# Substitutions in a minibinder against a DUF3806 protein

The starting design, a helical minibinder of 91 residues, lay against a Flavobacteriaceae DUF3806 domain-containing protein. All structures and binding effects described here were computed, not measured.

Target: MQTTLRDLTEEELSTLELDLDLAYSICKKYEPEFKGEFTVSLLTKVFELWLADNTDIIANEDIADFNSKCATKPTPKMVQFGLGAAYGEVLNEEFATHWKHITDEYGQEICIRHKNPVYTTFPYTIVSKRIDSKETNFFAPIMETMRYNITKN

Starting binder: MYTKEDVKEKLKKLIEKFMKKLSKEEREELEKILEEVLEEAFEGKGDDAEVDEDQFKFIAFYFIYKYIEKGKLSSKKISMLRDSLKPIIKK

The predicted pose of the binder on its target:
Amino acid sequence: MQTTLRDLTEEELSTLELDLDLAYSICKKYEPEFKGEFTVSLLTKVFELWLADNTDIIANEDIADFNSKCATKPTPKMVQFGLGAAYGEVLNEEFATHWKHITDEYGQEICIRHKNPVYTTFPYTIVSKRIDSKETNFFAPIMETMRYNITKN
Amino acid sequence: MYTKEDVKEKLKKLIEKFMKKLSKEEREELEKILEEVLEEAFEGKGDDAEVDEDQFKFIAFYFIYKYIEKGKLSSKKISMLRDSLKPIIKK
Repeated sequence: MQTTLRDLTEEELSTLELDLDLAYSICKKYEPEFKGEFTVSLLTKVFELWLADNTDIIANEDIADFNSKCATKPTPKMVQFGLGAAYGEVLNEEFATHWKHITDEYGQEICIRHKNPVYTTFPYTIVSKRIDSKETNFFAPIMETMRYNITKN
Repeated sequence: MYTKEDVKEKLKKLIEKFMKKLSKEEREELEKILEEVLEEAFEGKGDDAEVDEDQFKFIAFYFIYKYIEKGKLSSKKISMLRDSLKPIIKK
């Protein structure tokens, strides 16, 4: 199978910038003292508070209906886009990486790619999976897994 | 605090210049999307229902993402729409 990596296009960078604006607004909603610096502890707190704010999703497990009807507060899609983008920025800062676009047997998406040793992670997918599972406190453990894999060399 | 009409009027004013750069078809689609967003945001709440500035901000984000999802627009036009709505989404 062929894996193709490239830098982000102007269109993809524009969308990422929008996602980061969204991240700021989500974080500001749940942490009024937020000053614009994304951290693992902040994102963890914000995600937990967002889940609590949306108890009907937890109780009913009807995420599809929630996605289509909640325009006045962060929808699950907005949380995926915002917190996914913010988490990618946290990883880029921590490990001196940057966003890449990857195409492989699974499809196409943007990712964070460390080159030597090779390590690839997908912040948007990380968040979307935890929205579905309602799992909390995943940002820090996943970052530590990345640290372990890239520093054991 | 903002009623449905307040939100509609404010959003229309903010995107007025952006709208001038769209084709007739693009403008019609954008107006259709705006109406859909407003209907969803105020569904079941009555004509005098109000949203605060925080809720309005997320309505504006929802509008942008719905437009991107349904529109076939360049990154430049997406950036222009985002820039038009900065008074709401950046504050």

Binder helix 3 set F58, F61 and Y65 against a target helix bearing L18 and L22, and also reached the target loop around T72. Binder helix 4 ran along target E11 to D21.

## 1. E40Q/A41P/R82D

Binder E40 and A41 grazed the target loop, while R82 hydrogen-bonded to target S14 and formed a salt bridge with E17. In this variant, predicted recognition of the target was poorer. The pose shifted, Q40 found no lasting partner, and D82 kept only target L18. An acid probably suited this acidic stretch badly, though proline may also have strained binder helix 2.

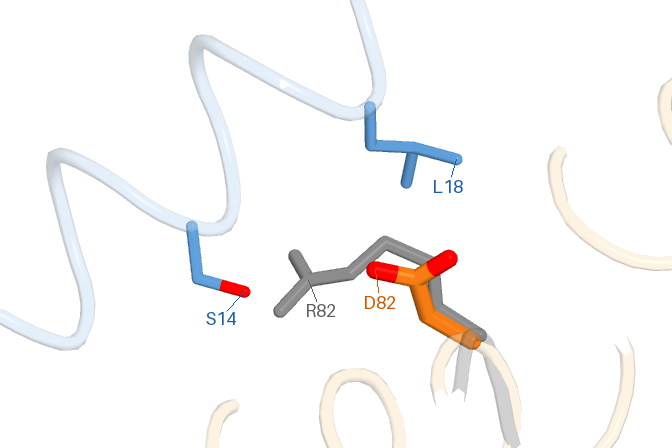
R82D near target S14 and L18, with the old binder overlaid on the new pose (old side chain gray, new orange, target blue). Dashes in these pictures mark polar contacts in a single prediction; the description keeps to bonds found in a majority of the models.

## 2. Y62A/I64M/S75G

Binder Y62 rested on target A71, T75 and M78, I64 on L18, and S75 on E11. The variant was predicted to bind more tightly and became the baseline. A62 made only glancing contact, M64 kept target L18, and the G75 backbone hydrogen-bonded to target S14. Shedding bulk may have let the helices settle closer, but no substitution was tested alone.

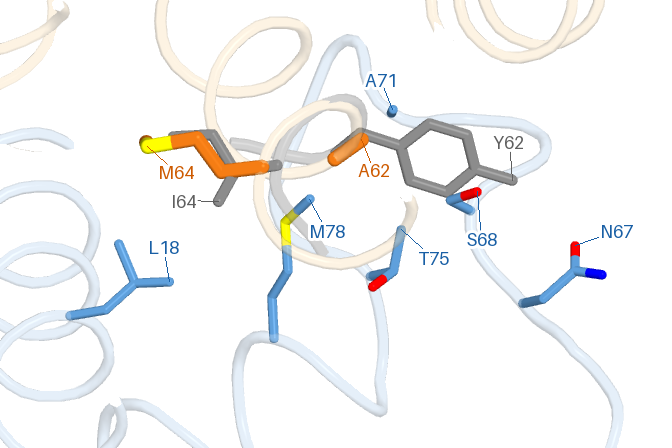
Y62A and I64M near target L18, A71, T75 and M78.

## 3. F58L/I59H/I89R

Binder F58 nestled among target L22, S25, I26, K29, K73 and P74; I59 bonded to A71 through its backbone, and I89 likewise to S25. Put simply, the modelled binder stuck much less tightly. The pose moved, and L58 lost target L22, I26 and P74. H59 bonded to target T72 and R89 paired with E17 and D21, apparently too little to offset the lost packing.

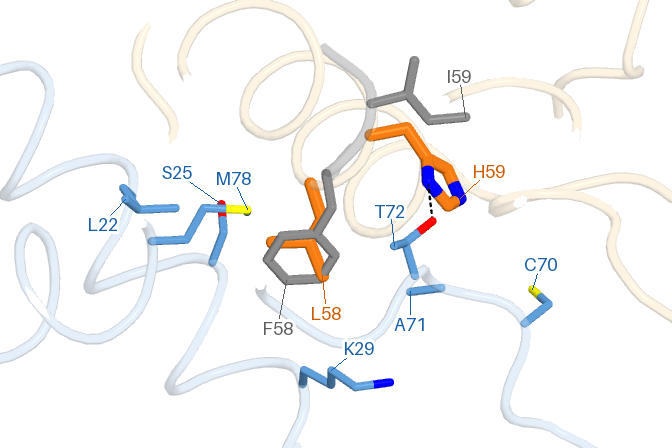
F58L and I59H near target L22, S25, K29 and T72.

## 4. I59Y/A62L/R82K

Binder I59 met target A71 and T72, A62 brushed A71 and M78, and R82 now paired with D21. The predicted binding outlook was neutral, so the baseline stood. In a shifted pose, L62 packed against target A71, T72 and M78, Y59 skimmed T72, and K82 touched only L18. Gains and losses may have cancelled.

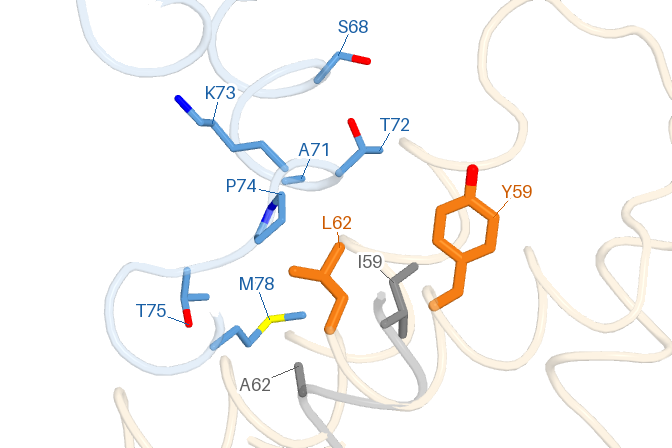
A62L and I59Y near target A71, T72 and M78.

## 5. E40Q/S79N/K90M

Binder E40 skimmed target S68 and K69, S79 hydrogen-bonded to S14, and K90 grazed Y24. These substitutions improved predicted affinity and were carried forward as the baseline. Q40 hydrogen-bonded to target N67, including its backbone, N79 kept S14, and M90 lay against D21 and Y24. An amide can both donate and accept hydrogen bonds, which may have helped, although Q40 had made none with the target in design 1.

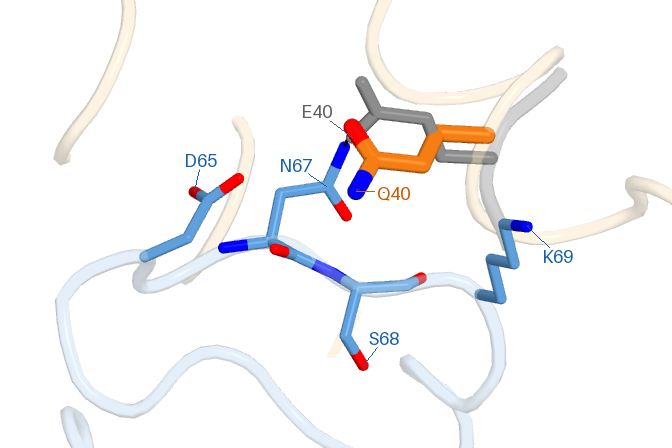
E40Q near target N67, S68 and K69.

## 6. A62G/K86R/K91S

Binder A62 sat against target N67, K86 had no stable partner, and K91 brushed K28. In this variant, predicted recognition was intact, and the baseline was kept. G62 and R86 touched the target only lightly and S91 made no lasting contact, suggesting that these side chains contributed little.

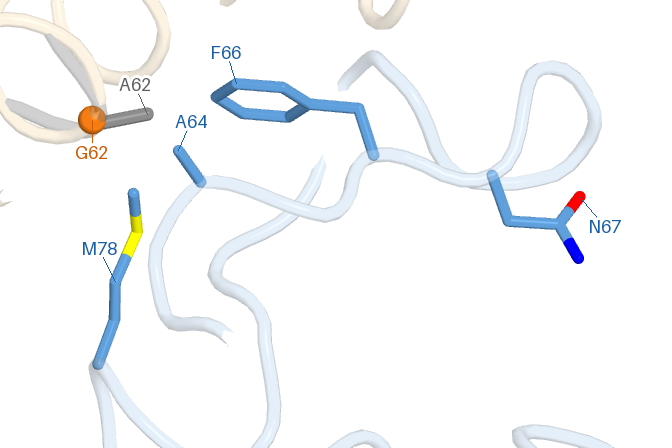
A62G near target F66, N67 and M78.

## 7. Q55H/A62Q/I68N

Binder Q55 leaned on target T72 and A62 on N67, while I68 grazed L18. The variant was expected to bind far more loosely. H55 met target F66, K69 and C70, Q62 reached T72, K73 and M78, and N68 had no steady partner. The new contacts may have displaced helix 3, since the pose shifted and binder D54 lost its salt bridge to target K29.

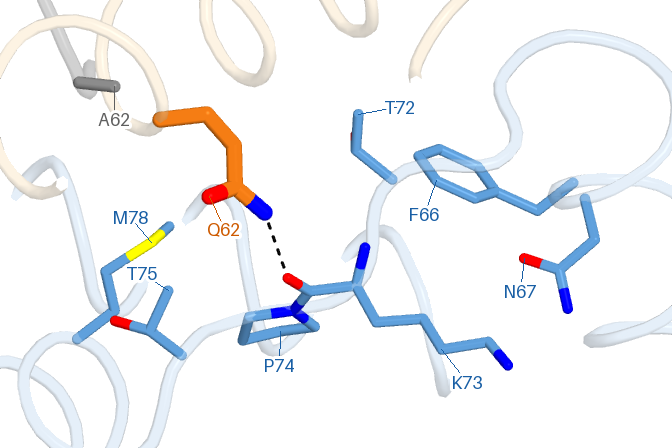
A62Q near target N67, T72, K73 and M78.

## 8. Q40E/F61Y/A62Q

Binder Q40 bonded to target N67, which A62 also touched, and F61 covered L18, D21, L22 and S25. Put simply, predicted binding was much weaker. In a changed pose, E40 lost its hold, Y61 kept only target L22, and Q62 met M78. Glutamine at 62 had now accompanied two large losses where leucine had been tolerated, hinting that polarity mattered more than size.

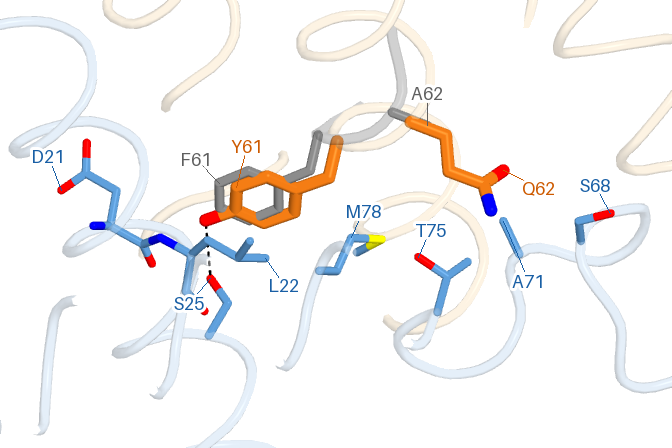
F61Y and A62Q near target D21, L22, S25 and M78.

## 9. Q40E/E43K/M64L

Binder Q40 held target N67, E43 lay against K69, and M64 against L18. The predicted binding outlook was negative. E40 merely brushed target S68, K43 lost contact, and L64 only skimmed L18. Losing the amide's hydrogen bonds and placing a positive charge near target K69 were both plausible costs.

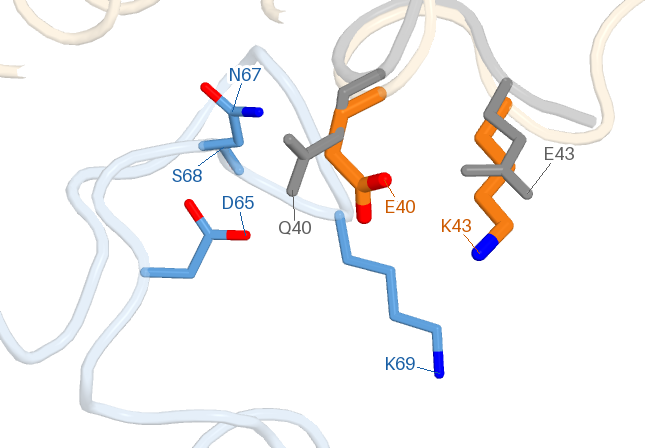
Q40E and E43K near target N67, S68 and K69.

## 10. F58W/L73K/N79T

Binder F58 filled the pocket around target L22, I26, P74 and M78, L73 grazed E11, and N79 bonded to S14. These substitutions left predicted affinity about as it was, and the baseline stayed. W58 retained most of the pocket and bonded to the target T72 backbone, K73 still grazed E11, and T79 kept S14. The pocket seemed able to take a larger, mostly nonpolar ring.

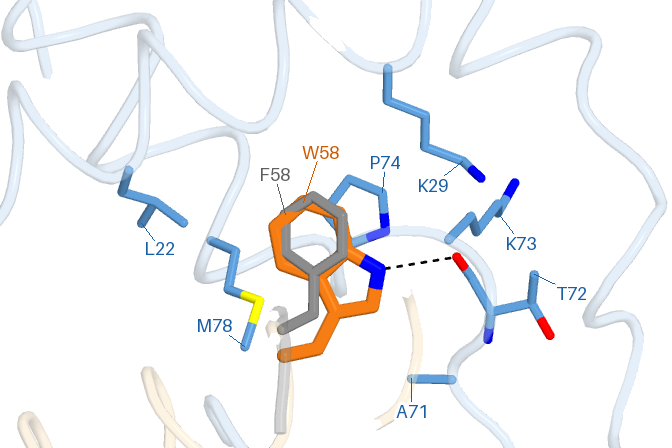
F58W near target L22, T72, P74 and M78.

## 11. F58K/G75Y/N79S

Binder F58 occupied that pocket, while G75 and N79 both bonded to target S14. In this variant, predicted recognition was far poorer. No reliable binding mode emerged, so contacts could not explain the result. Burying a lysine or crowding target S14 with tyrosine could each have been costly.

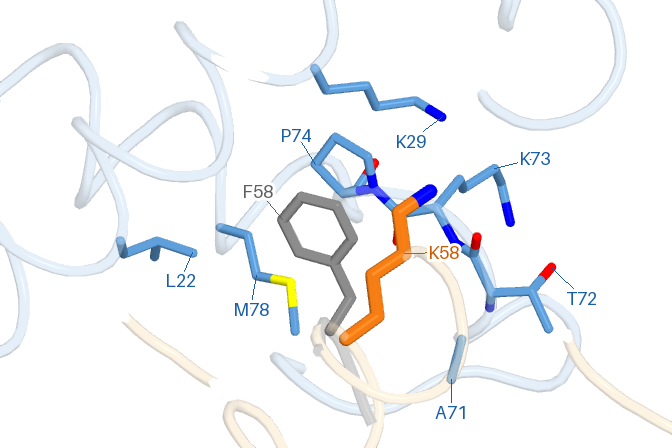
F58K overlaid on the baseline pose, near target L22, P74 and M78.

## 12. Q40V/D54E/Q55Y

Binder Q40 bonded to target N67, D54 paired with K29, and Q55 touched T72. The variant was predicted to bind much more loosely, and its placement was too uncertain to read. Valine lacks glutamine's hydrogen-bonding group, but the two helix 3 substitutions could equally have been responsible.

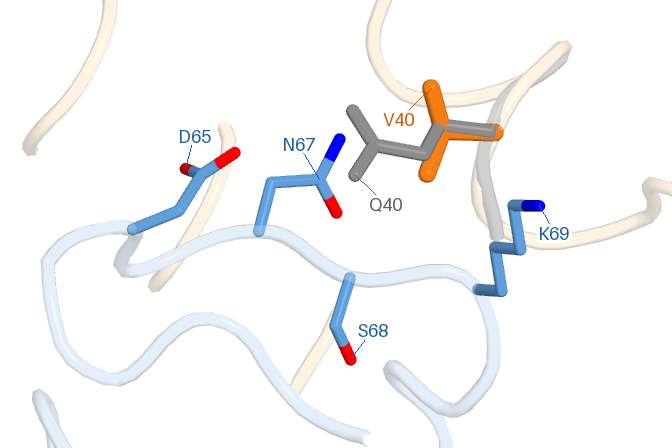
Q40V overlaid on the baseline pose, near target N67, S68 and K69.

## 13. Y65F/I78V/R82V

Binder Y65 packed against target L18, L22 and F66 and hydrogen-bonded to D19; I78 touched S14, and R82 paired with D21. Put simply, the modelled binder held on far less tightly. With the pose shifted, F65 kept target L22 but moved toward K77, M78 and F81, V78 lost contact, and V82 kept only L18. Removing both the hydroxyl and the positive charge probably cost anchors on the target's aspartates.

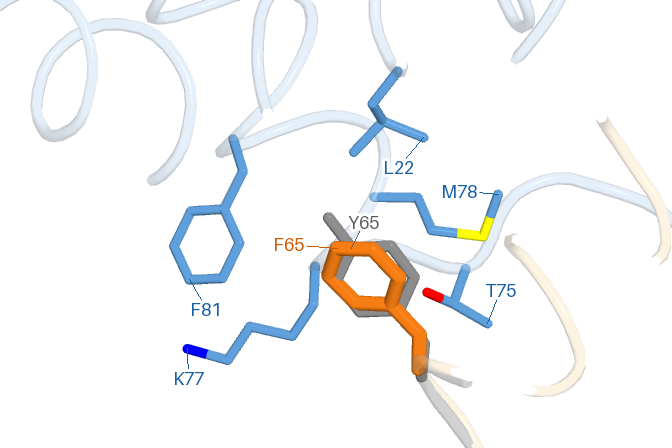
Y65F near target L22, K77, M78 and F81, with the old binder overlaid on the new pose.

## 14. Q55M/F58Q/K91L

Binder Q55 rested on target T72, F58 sat in its pocket, and K91 brushed K28. The predicted binding outlook was strongly negative. No dependable pose was found, leaving only the inference that polar glutamine replaced the buried ring poorly.

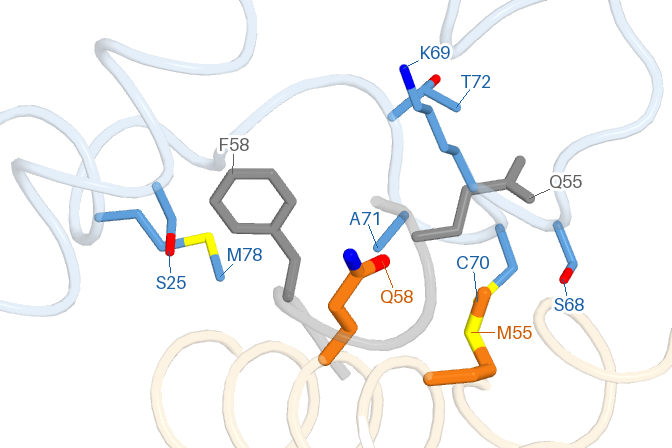
F58Q and Q55M near target S25, A71, T72 and M78.

## 15. Q40D/Y65E/K91N

Binder Q40 bonded to target N67 and Y65 to D19, while K91 skimmed K28. These substitutions greatly weakened predicted affinity. The binder shifted, D40 lost contact, N91 grazed target D21, and E65 turned to target T75 and K77. Glutamate probably could neither cover the target's leucines nor sit comfortably beside its D19.

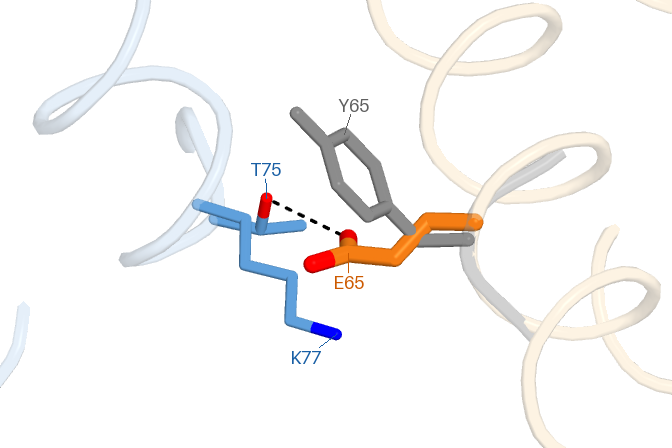
Y65E near target T75 and K77, with the old binder overlaid on the new pose.

## 16. D54E/F58Y/I78T

Binder D54 paired with target K29, F58 packed against L22, I26 and their neighbours, and I78 touched S14. In this variant, predicted recognition was much poorer. E54 lost the salt bridge and T78 its contact. Y58 bonded to the target T72 backbone but left L22 and I26, which tryptophan had kept, so an aromatic ring alone was apparently not enough.

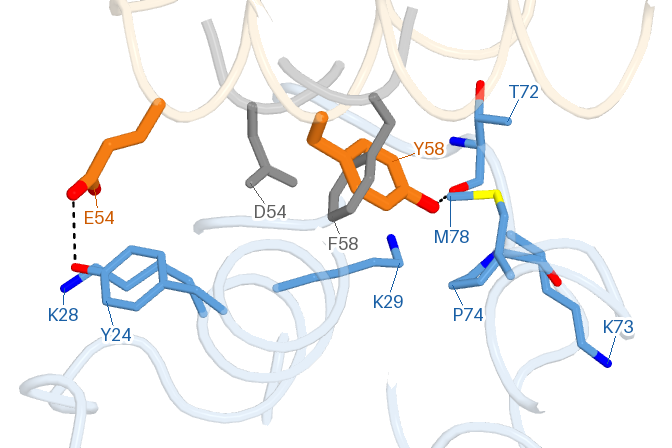
F58Y and D54E near target K28, K29, T72 and P74.

## What the predictions favor

Design 5 was best overall, with a confidently modelled interface and far better predicted binding than the start. It carried E40Q/Y62A/I64M/S75G/S79N/K90M.

Final binder: MYTKEDVKEKLKKLIEKFMKKLSKEEREELEKILEEVLEQAFEGKGDDAEVDEDQFKFIAFAFMYKYIEKGKLSGKKINMLRDSLKPIIMK

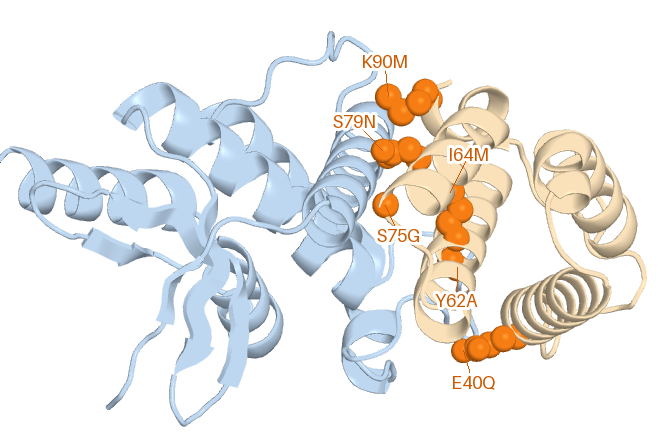
The final complex, target pale blue and binder pale orange, with side chains that differ from the start as orange spheres.

Because substitutions came in groups, individual preferences remained inferences. The predictions favored an aromatic core on binder helix 3: phenylalanine or tryptophan at 58 for the target pocket around L22, I26 and P74, phenylalanine at 61 over L18 and L22, and tyrosine at 65 reaching D19.

Around that core, they favored binder Q40 for target N67, D54 for target K29, a small or aliphatic residue at 62, and a basic residue at 82 beside target E17 and D21. Binder G75, I78 and a small polar residue at 79 suited target S14, while M64 and M90 added packing.

Substitutions to avoid, on this evidence, were leucine, lysine, glutamine or tyrosine at binder 58, glutamine at 62, loss of the tyrosine at 65, and acids at 40 or 82. New contacts that came with a shifted pose never improved predicted binding.